The target is RNA ligase, or possibly one domain of it.

Target sequence: MVERVGRCDPVGDRKRIEAMKIKDASAEQSKKTGGMVALYPRRQDLENLVIDDPKAEPIDDLHMTVIFLGEDVTGQDPTELISQLDYMAQNYQPIEAKVFAHAAFNPTGDEPCAVYLVGDNIDIVDFYQDMKKFVEDRYPGSKEQHPVYTPHITAGYGIPISKLQFTGEITLERIGLRWQGEEHDWDL

Starting nanobody, numbered sequentially along the chain: QVQLQESGGGLVQPGGSLRLSCAASGRTSSSDVMSWFRQAPGKEREFVAVAPGRNRKAFYADSVQGRFTVSRDDAKNTVYLQMNSLKPEDTAVYYCAIREYLDLYSEDYYWGQGTQVTVSS

Predicted starting complex, target first:
Amino acid sequence: MVERVGRCDPVGDRKRIEAMKIKDASAEQSKKTGGMVALYPRRQDLENLVIDDPKAEPIDDLHMTVIFLGEDVTGQDPTELISQLDYMAQNYQPIEAKVFAHAAFNPTGDEPCAVYLVGDNIDIVDFYQDMKKFVEDRYPGSKEQHPVYTPHITAGYGIPISKLQFTGEITLERIGLRWQGEEHDWDL
Amino acid sequence: QVQLQESGGGLVQPGGSLRLSCAASGRTSSSDVMSWFRQAPGKEREFVAVAPGRNRKAFYADSVQGRFTVSRDDAKNTVYLQMNSLKPEDTAVYYCAIREYLDLYSEDYYWGQGTQVTVSS
Repeated sequence: MVERVGRCDPVGDRKRIEAMKIKDASAEQSKKTGGMVALYPRRQDLENLVIDDPKAEPIDDLHMTVIFLGEDVTGQDPTELISQLDYMAQNYQPIEAKVFAHAAFNPTGDEPCAVYLVGDNIDIVDFYQDMKKFVEDRYPGSKEQHPVYTPHITAGYGIPISKLQFTGEITLERIGLRWQGEEHDWDL
Repeated sequence: QVQLQESGGGLVQPGGSLRLSCAASGRTSSSDVMSWFRQAPGKEREFVAVAPGRNRKAFYADSVQGRFTVSRDDAKNTVYLQMNSLKPEDTAVYYCAIREYLDLYSEDYYWGQGTQVTVSS
């Protein structure tokens, strides 16, 4: 059985349900053998997003995944990826975006999740496309991610979306690479 | 296919100014990465500046920082290089270059034909 990796996705698609569980496994797998690239909101925005619930993601884990690099990156060399992310950090300003809605991903499955939907800024798409083009032929595990990119921040697993209150502007100000438990971060 | 047309080069005295233009036509996007490079006689082509984008900063080589300013007019698909306080060392063919994505390790630019800048007494 292929382990599921990726982000929480909208309701009603069997592949999306599998991809939603993949996102949860991706975060934990990046602490073990996997990897991911994410964007992080400013601290003051994270304070508006965090939910006071035992099942909610801790504030330090709140993130917007851009690219999943696969469940197992053993034997691959992140040197070029690290240099590319440093280059992107020098070339991007902080990305102003908007939490425009809340959604329940995988609501009938094993790991339903409540998410903040993020959008209203083409710069997220540009960042994603730059990363996708860079990794797709260099890091084969990047093909495990869901084929449709839906920017979002997971608030928690097994909590109702009615607990999510925030909508409004956020600023994505930090790039994070998580690679087999290593953390590399760049300010935008 | 994208095409790039540079203009504005010429002969100028040291301390003078020139403004280069690069008009892009064909398949272009406001997300494209547009840059200036230059090549002096007997030297390798070197980076000069990258134009700002919607969320991308202008960025300059150390040798031109503070003297050159790059700007972009998306409505005209045109990038400008304002060169002030020109020195004889700035003498080169100046090339406009464009690419679709930021990639530190790719040399996959589309290049213009270049415009000559000569700084001499």

All structures and effects described here are computed, not measured, and each outcome rests on a score given to the predicted interface.

Tyr105Phe, in the binder's CDR3, leaves predicted binding about the same. The ring still lies against the target's Glu80, Ser83 and Phe134, but removing the hydroxyl removes a hydrogen bond to Ser83. That bond therefore appears dispensable. The starting design remains the running best.

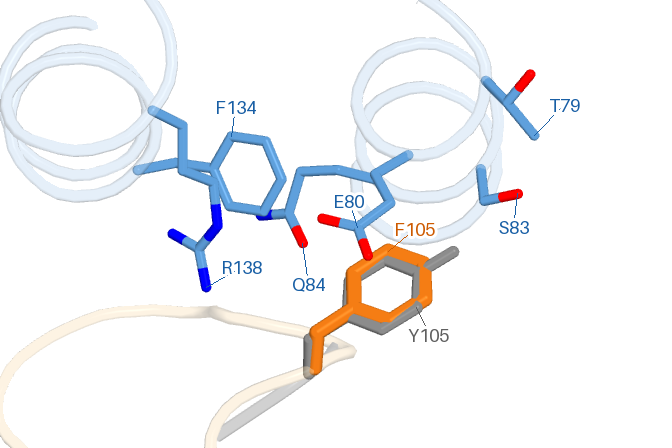
Tyr105Phe near Glu80, Ser83 and Phe134, with the old side chain in gray, the new one in orange and target residues in blue. These views use one predicted model apiece and draw its polar contacts as dashes; some don't hold up in repeat predictions, and the text doesn't count them.

Arg56Lys/Tyr101Trp is about level with the running best by the score and is not retained. In CDR2, Lys56 preserves the salt bridge to the target's Asp130 and adds contact with Tyr92. In CDR3, Trp101 keeps the tyrosine's contact with target Lys133 and trades Gln129 for Asp130. The binder's Asn55 also loses a hydrogen bond to the Gln93 backbone. Keeping a positive charge and an aromatic ring seems tolerable, although opposing effects could cancel.

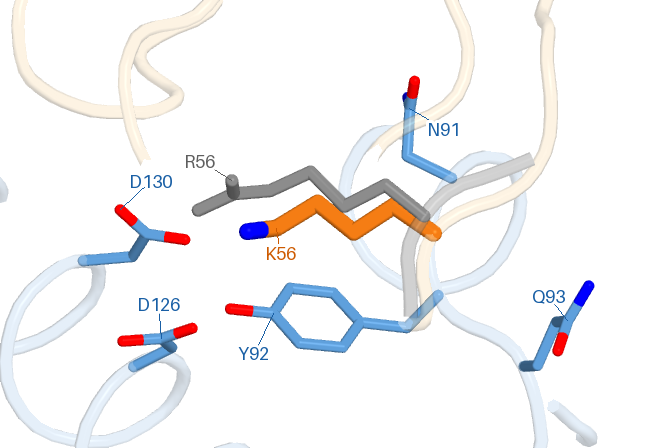
Arg56Lys with target Asn91, Tyr92 and Asp130.

Leu104Glu, in CDR3, is predicted to destabilize the complex. Leu104 rests against the target's helical Ser83 and Tyr87, and its backbone hydrogen-bonds to Gln84. The mutant cannot be placed reliably, so its contacts are unknown. A carboxylate is plausibly a poor replacement for a nonpolar group beside the tyrosine ring, and the leucine stays.

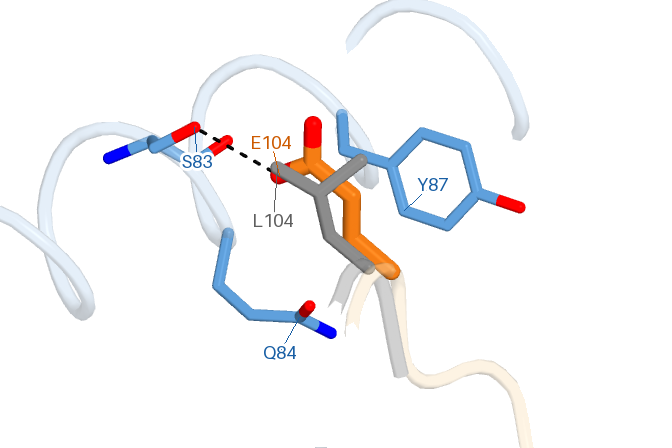
Leu104Glu with target Ser83, Gln84 and Tyr87.

Lys57Arg, in CDR2, is predicted to strengthen binding. Both residues form a backbone-to-backbone hydrogen bond with target Asn91, bond to the Tyr92 backbone and touch Gln93. Arginine also reaches the backbone of Ala89 and Gln90, and the binder's Leu104 gains contact with Gln84. The branched guanidinium group probably suits the carbonyls exposed where this target helix ends. This mutant becomes the running best.

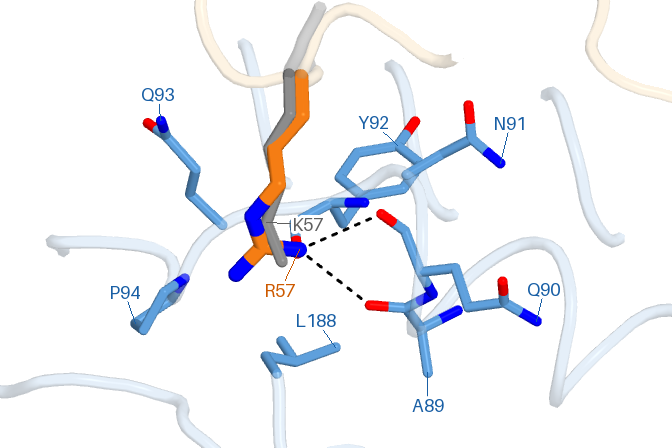
Lys57Arg with target Ala89, Gln90, Asn91, Tyr92 and Gln93.

Ser31Asn/Tyr105Phe is superior by the score. In CDR1, Asn31 touches target Asp126 without the hydrogen bond that serine made. Phe105 again keeps the ring contacts and gives up the bond to Ser83, while Leu104 loses its added contact with Gln84. These changes do not explain the gain. Tyr105Phe was neutral earlier, but on a different background, so neither substitution can be credited alone. Both are carried forward.

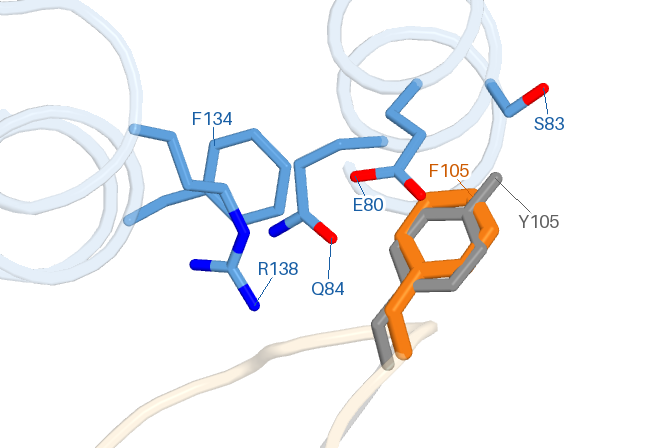
Tyr105Phe with target Glu80, Ser83 and Phe134.

Binding is predicted to weaken with Leu102Met/Asp103Val, both in CDR3. Met102 keeps the backbone hydrogen bonds to target Gln84 and Asp130 and still touches Tyr87 and Asn91, but no longer fits against Tyr92 and Asp130. Val103 contacts Lys133 and Phe134 and cannot form the aspartate's salt bridge to Arg138. Either loss could account for the result, and the pair is dropped.

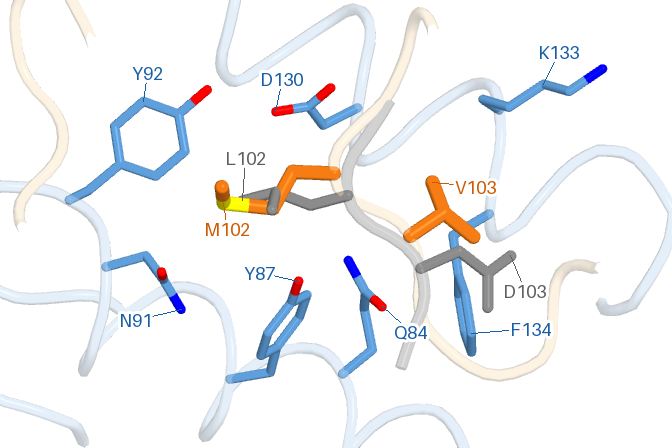
Leu102Met/Asp103Val with target Tyr87, Tyr92, Asp130, Lys133 and Phe134.

Val50Tyr/Asp103Glu is predicted to diminish binding sharply and is set aside. In CDR2, Val50 only grazes target Asn91, whereas Tyr50 meets Tyr87. Glu103 retains both the Phe134 contact and the Arg138 salt bridge. Elsewhere, the binder's Arg99 gains a hydrogen bond to Tyr87, Leu102 reaches Met88 and Leu104 reaches Gln84, while Phe105 loses Ser83. The larger side chains may strain the fit, but the contacts give no clear reason for so large a decline.

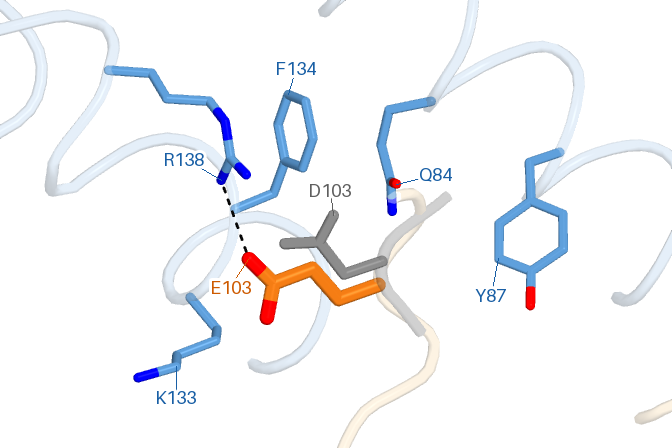
Asp103Glu with target Lys133, Phe134 and Arg138.

The reversion Arg57Lys is inferior by the score. Lysine keeps the hydrogen bonds to the target backbone at Asn91 and Tyr92, but loses those at Ala89 and Gln90. Since both side chains are positive, this supports the inference that arginine's wider hydrogen bonding matters beyond its charge. Arg57 is kept.

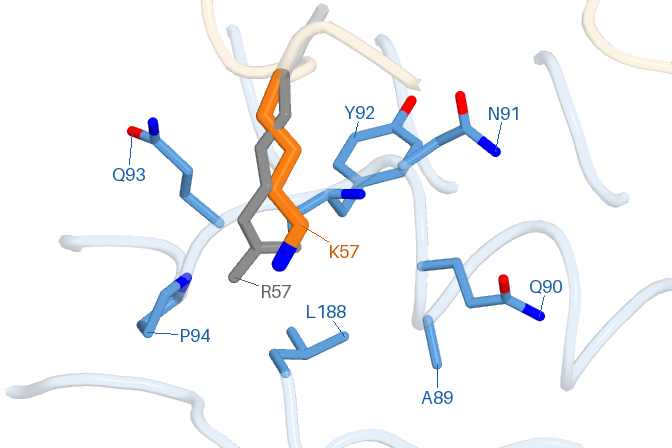
Arg57Lys with target Ala89, Gln90, Asn91 and Tyr92.

Arg54Pro/Leu104Lys is predicted to destabilize the complex greatly, and neither substitution is adopted. In the running best, Arg54 of CDR2 lies against target Ile122 and forms salt bridges with Asp123 and Asp126. Proline cannot pair with these acids, and lysine again puts a charge at the leucine's site beside Tyr87. No dependable structure emerges, and the two effects cannot be separated.

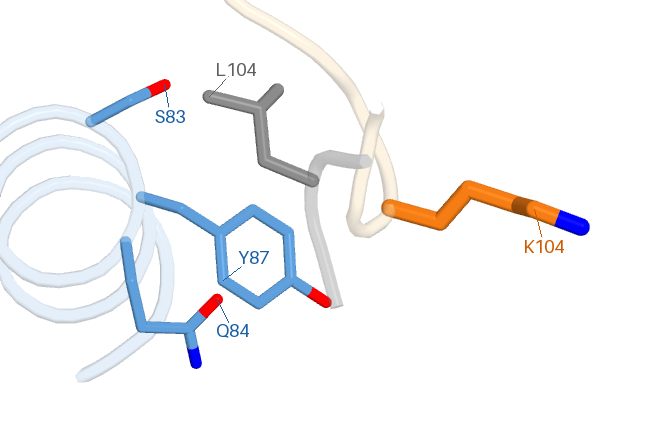
Leu104Lys with target Ser83, Gln84 and Tyr87.

A large weakening of binding is predicted for Arg56Asn/Asp103Ser, which is discarded. The binder's Arg56 normally touches Asn91 and Tyr92 and pairs with Asp130, while its Asp103 touches Phe134 and pairs with Arg138. The mutant's position on the target is uncertain, but shorter, neutral side chains could sustain neither salt bridge, which is a likely cause.

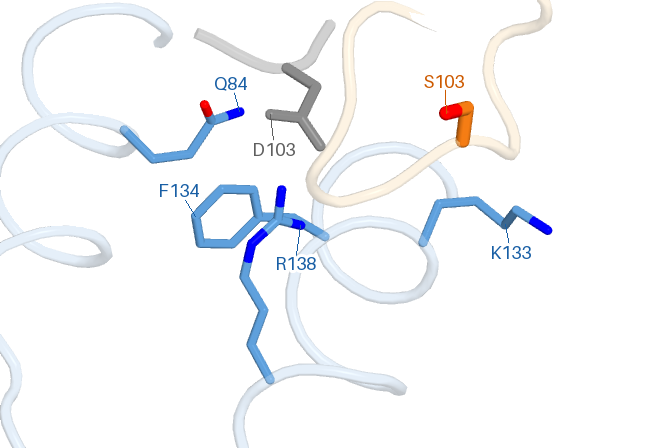
Asp103Ser with target Phe134 and Arg138, the mutant overlaid on the earlier design's pose.

Asn31Leu/Leu104Ser is far inferior by the score, so the running best stands. The model finds no trustworthy arrangement for it. Leu31 would bring a nonpolar group next to the target's charged Asp126, and Ser104 would offer much less surface to Ser83 and Tyr87. Either change could be costly.

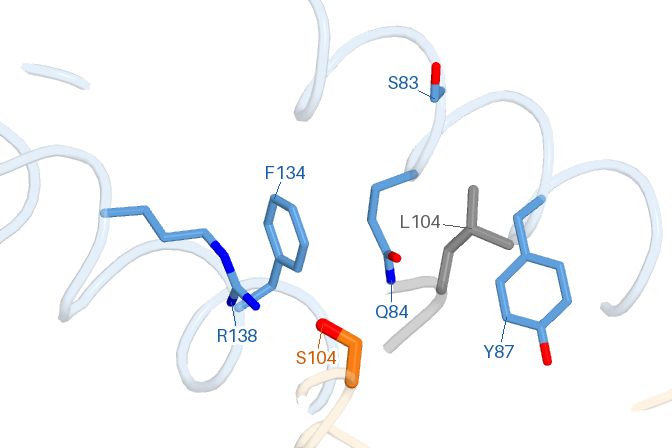
Asn31Leu/Leu104Ser at position 104, overlaid on the earlier design's pose, with target Ser83, Gln84 and Tyr87.

Tyr101Leu/Leu104Pro is predicted to diminish binding greatly and is not kept. Its binding geometry is again unresolved. The first substitution removes the ring that lies against target Asp130 and Lys133 in the running best. The second removes the leucine side chain and a backbone NH, and may distort CDR3 where it bonds to Gln84. Their separate contributions are unknown.

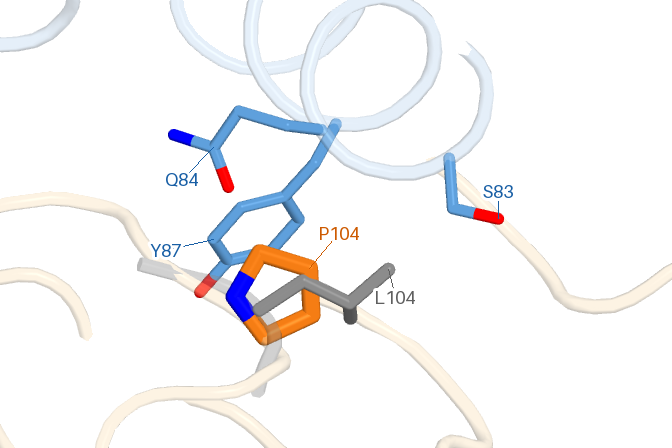
Leu104Pro with target Ser83, Gln84 and Tyr87.

Phe59Leu, in CDR2, is predicted to stabilize the complex substantially. Phenylalanine contacts only target Gln90, whereas leucine also reaches Tyr87 and Asn91. The smaller, branched side chain probably settles against this face of the helix more closely than a flat ring can. This mutant becomes the running best.

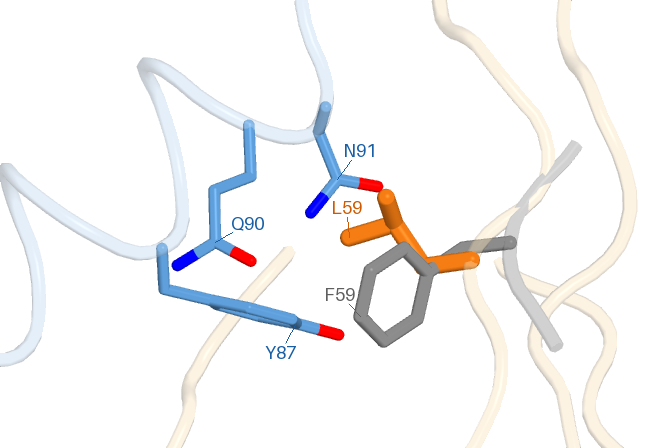
Phe59Leu with target Tyr87, Gln90 and Asn91.

Arg56Asn/Tyr101Thr is predicted to weaken binding severely and is rejected. The mutant has no reliable placement. Asn56 again forfeits the charge that pairs with target Asp130, and threonine is probably too short to replace the ring of Tyr101, which here lies along Gln129 and Lys133. Neither substitution is tested alone, but the result contrasts with the tolerated Arg56Lys/Tyr101Trp.

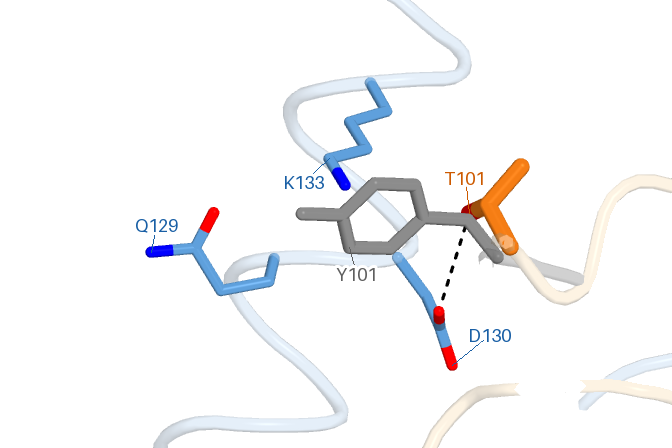
Tyr101Thr with target Gln129, Asp130 and Lys133.

By the score, Asn55Tyr in CDR2 is far inferior. Tyrosine preserves the backbone-to-backbone hydrogen bond with target Gln93 and the contact with Asp123, and adds Ile122. However, the asparagine's side-chain bonds to the backbone of Gln93 and Pro94 disappear, as does the salt bridge from binder Arg54 to Asp126. A compact amide seems to suit this target loop better than a bulky ring, and Asn55 remains.

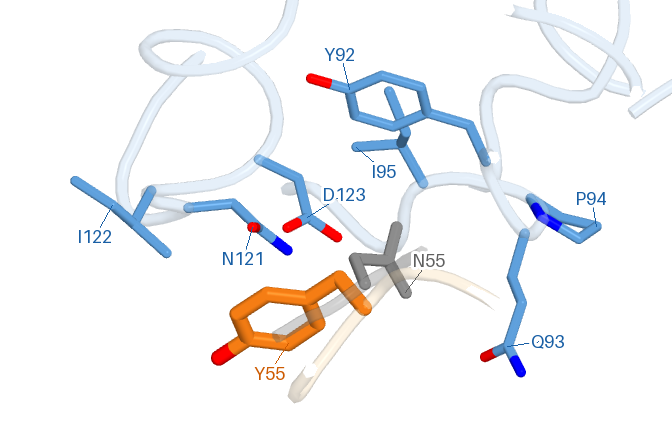
Asn55Tyr with target Gln93, Pro94, Ile122 and Asp123.

Phe105Asn is predicted to destabilize the complex markedly and is not carried forward. The ring's contacts with target Glu80, Ser83 and Phe134 give way to faint ones with Glu80 and Arg138. A new hydrogen bond from binder Arg56 to Tyr92 and a contact from Leu102 to Met88 do not compensate. Together with Tyr105Phe, this suggests that the site needs the ring's broad surface but not the hydroxyl.

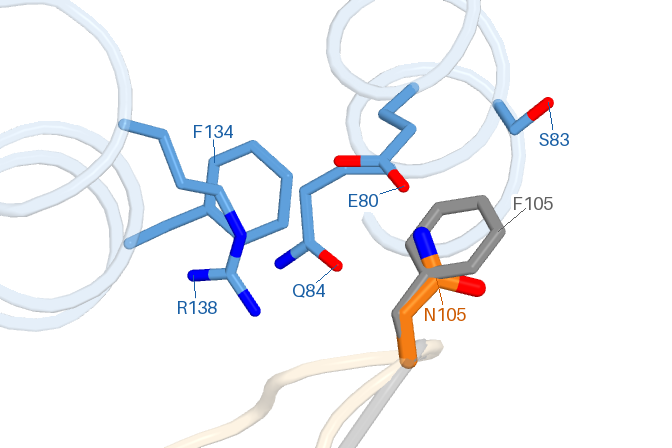
Phe105Asn with target Glu80, Ser83, Phe134 and Arg138.

The best design overall is Ser31Asn/Lys57Arg/Phe59Leu/Tyr105Phe. It is far superior to the start by the score, and its interface is predicted with confidence.

Final sequence: QVQLQESGGGLVQPGGSLRLSCAASGRTSSNDVMSWFRQAPGKEREFVAVAPGRNRRALYADSVQGRFTVSRDDAKNTVYLQMNSLKPEDTAVYYCAIREYLDLFSEDYYWGQGTQVTVSS

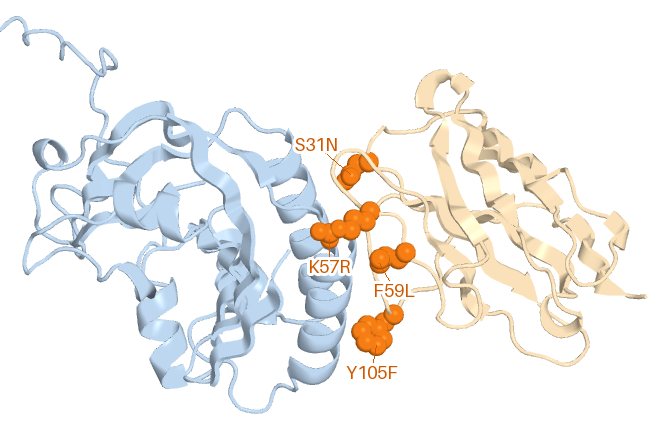
The whole final complex, with the target in pale blue, the binder in pale orange and the changed side chains as orange spheres.

For this target, the predictions favor an interface carried by CDR2 and CDR3. In CDR2, they favor a small amide at 55 and arginine at 57 to hydrogen-bond with the target backbone between Ala89 and Pro94, and leucine at 59 against Tyr87, Gln90 and Asn91. In CDR3, they favor leucine at 104 beside Tyr87 and an aromatic ring at 105 beside Phe134. Evidence from paired substitutions, which is less certain, supports positive residues at 54 and 56 facing Asp126 and Asp130, an aromatic residue at 101, leucine at 102 and aspartate at 103 facing Arg138.

The predictions disfavor a bulky ring at 55, a small polar residue at 105 and a negative charge at 104, where every replacement tried belongs to an inferior mutant. They also argue against removing the salt bridges or enlarging positions 50 and 103 together, a change that adds contacts yet is predicted to diminish binding.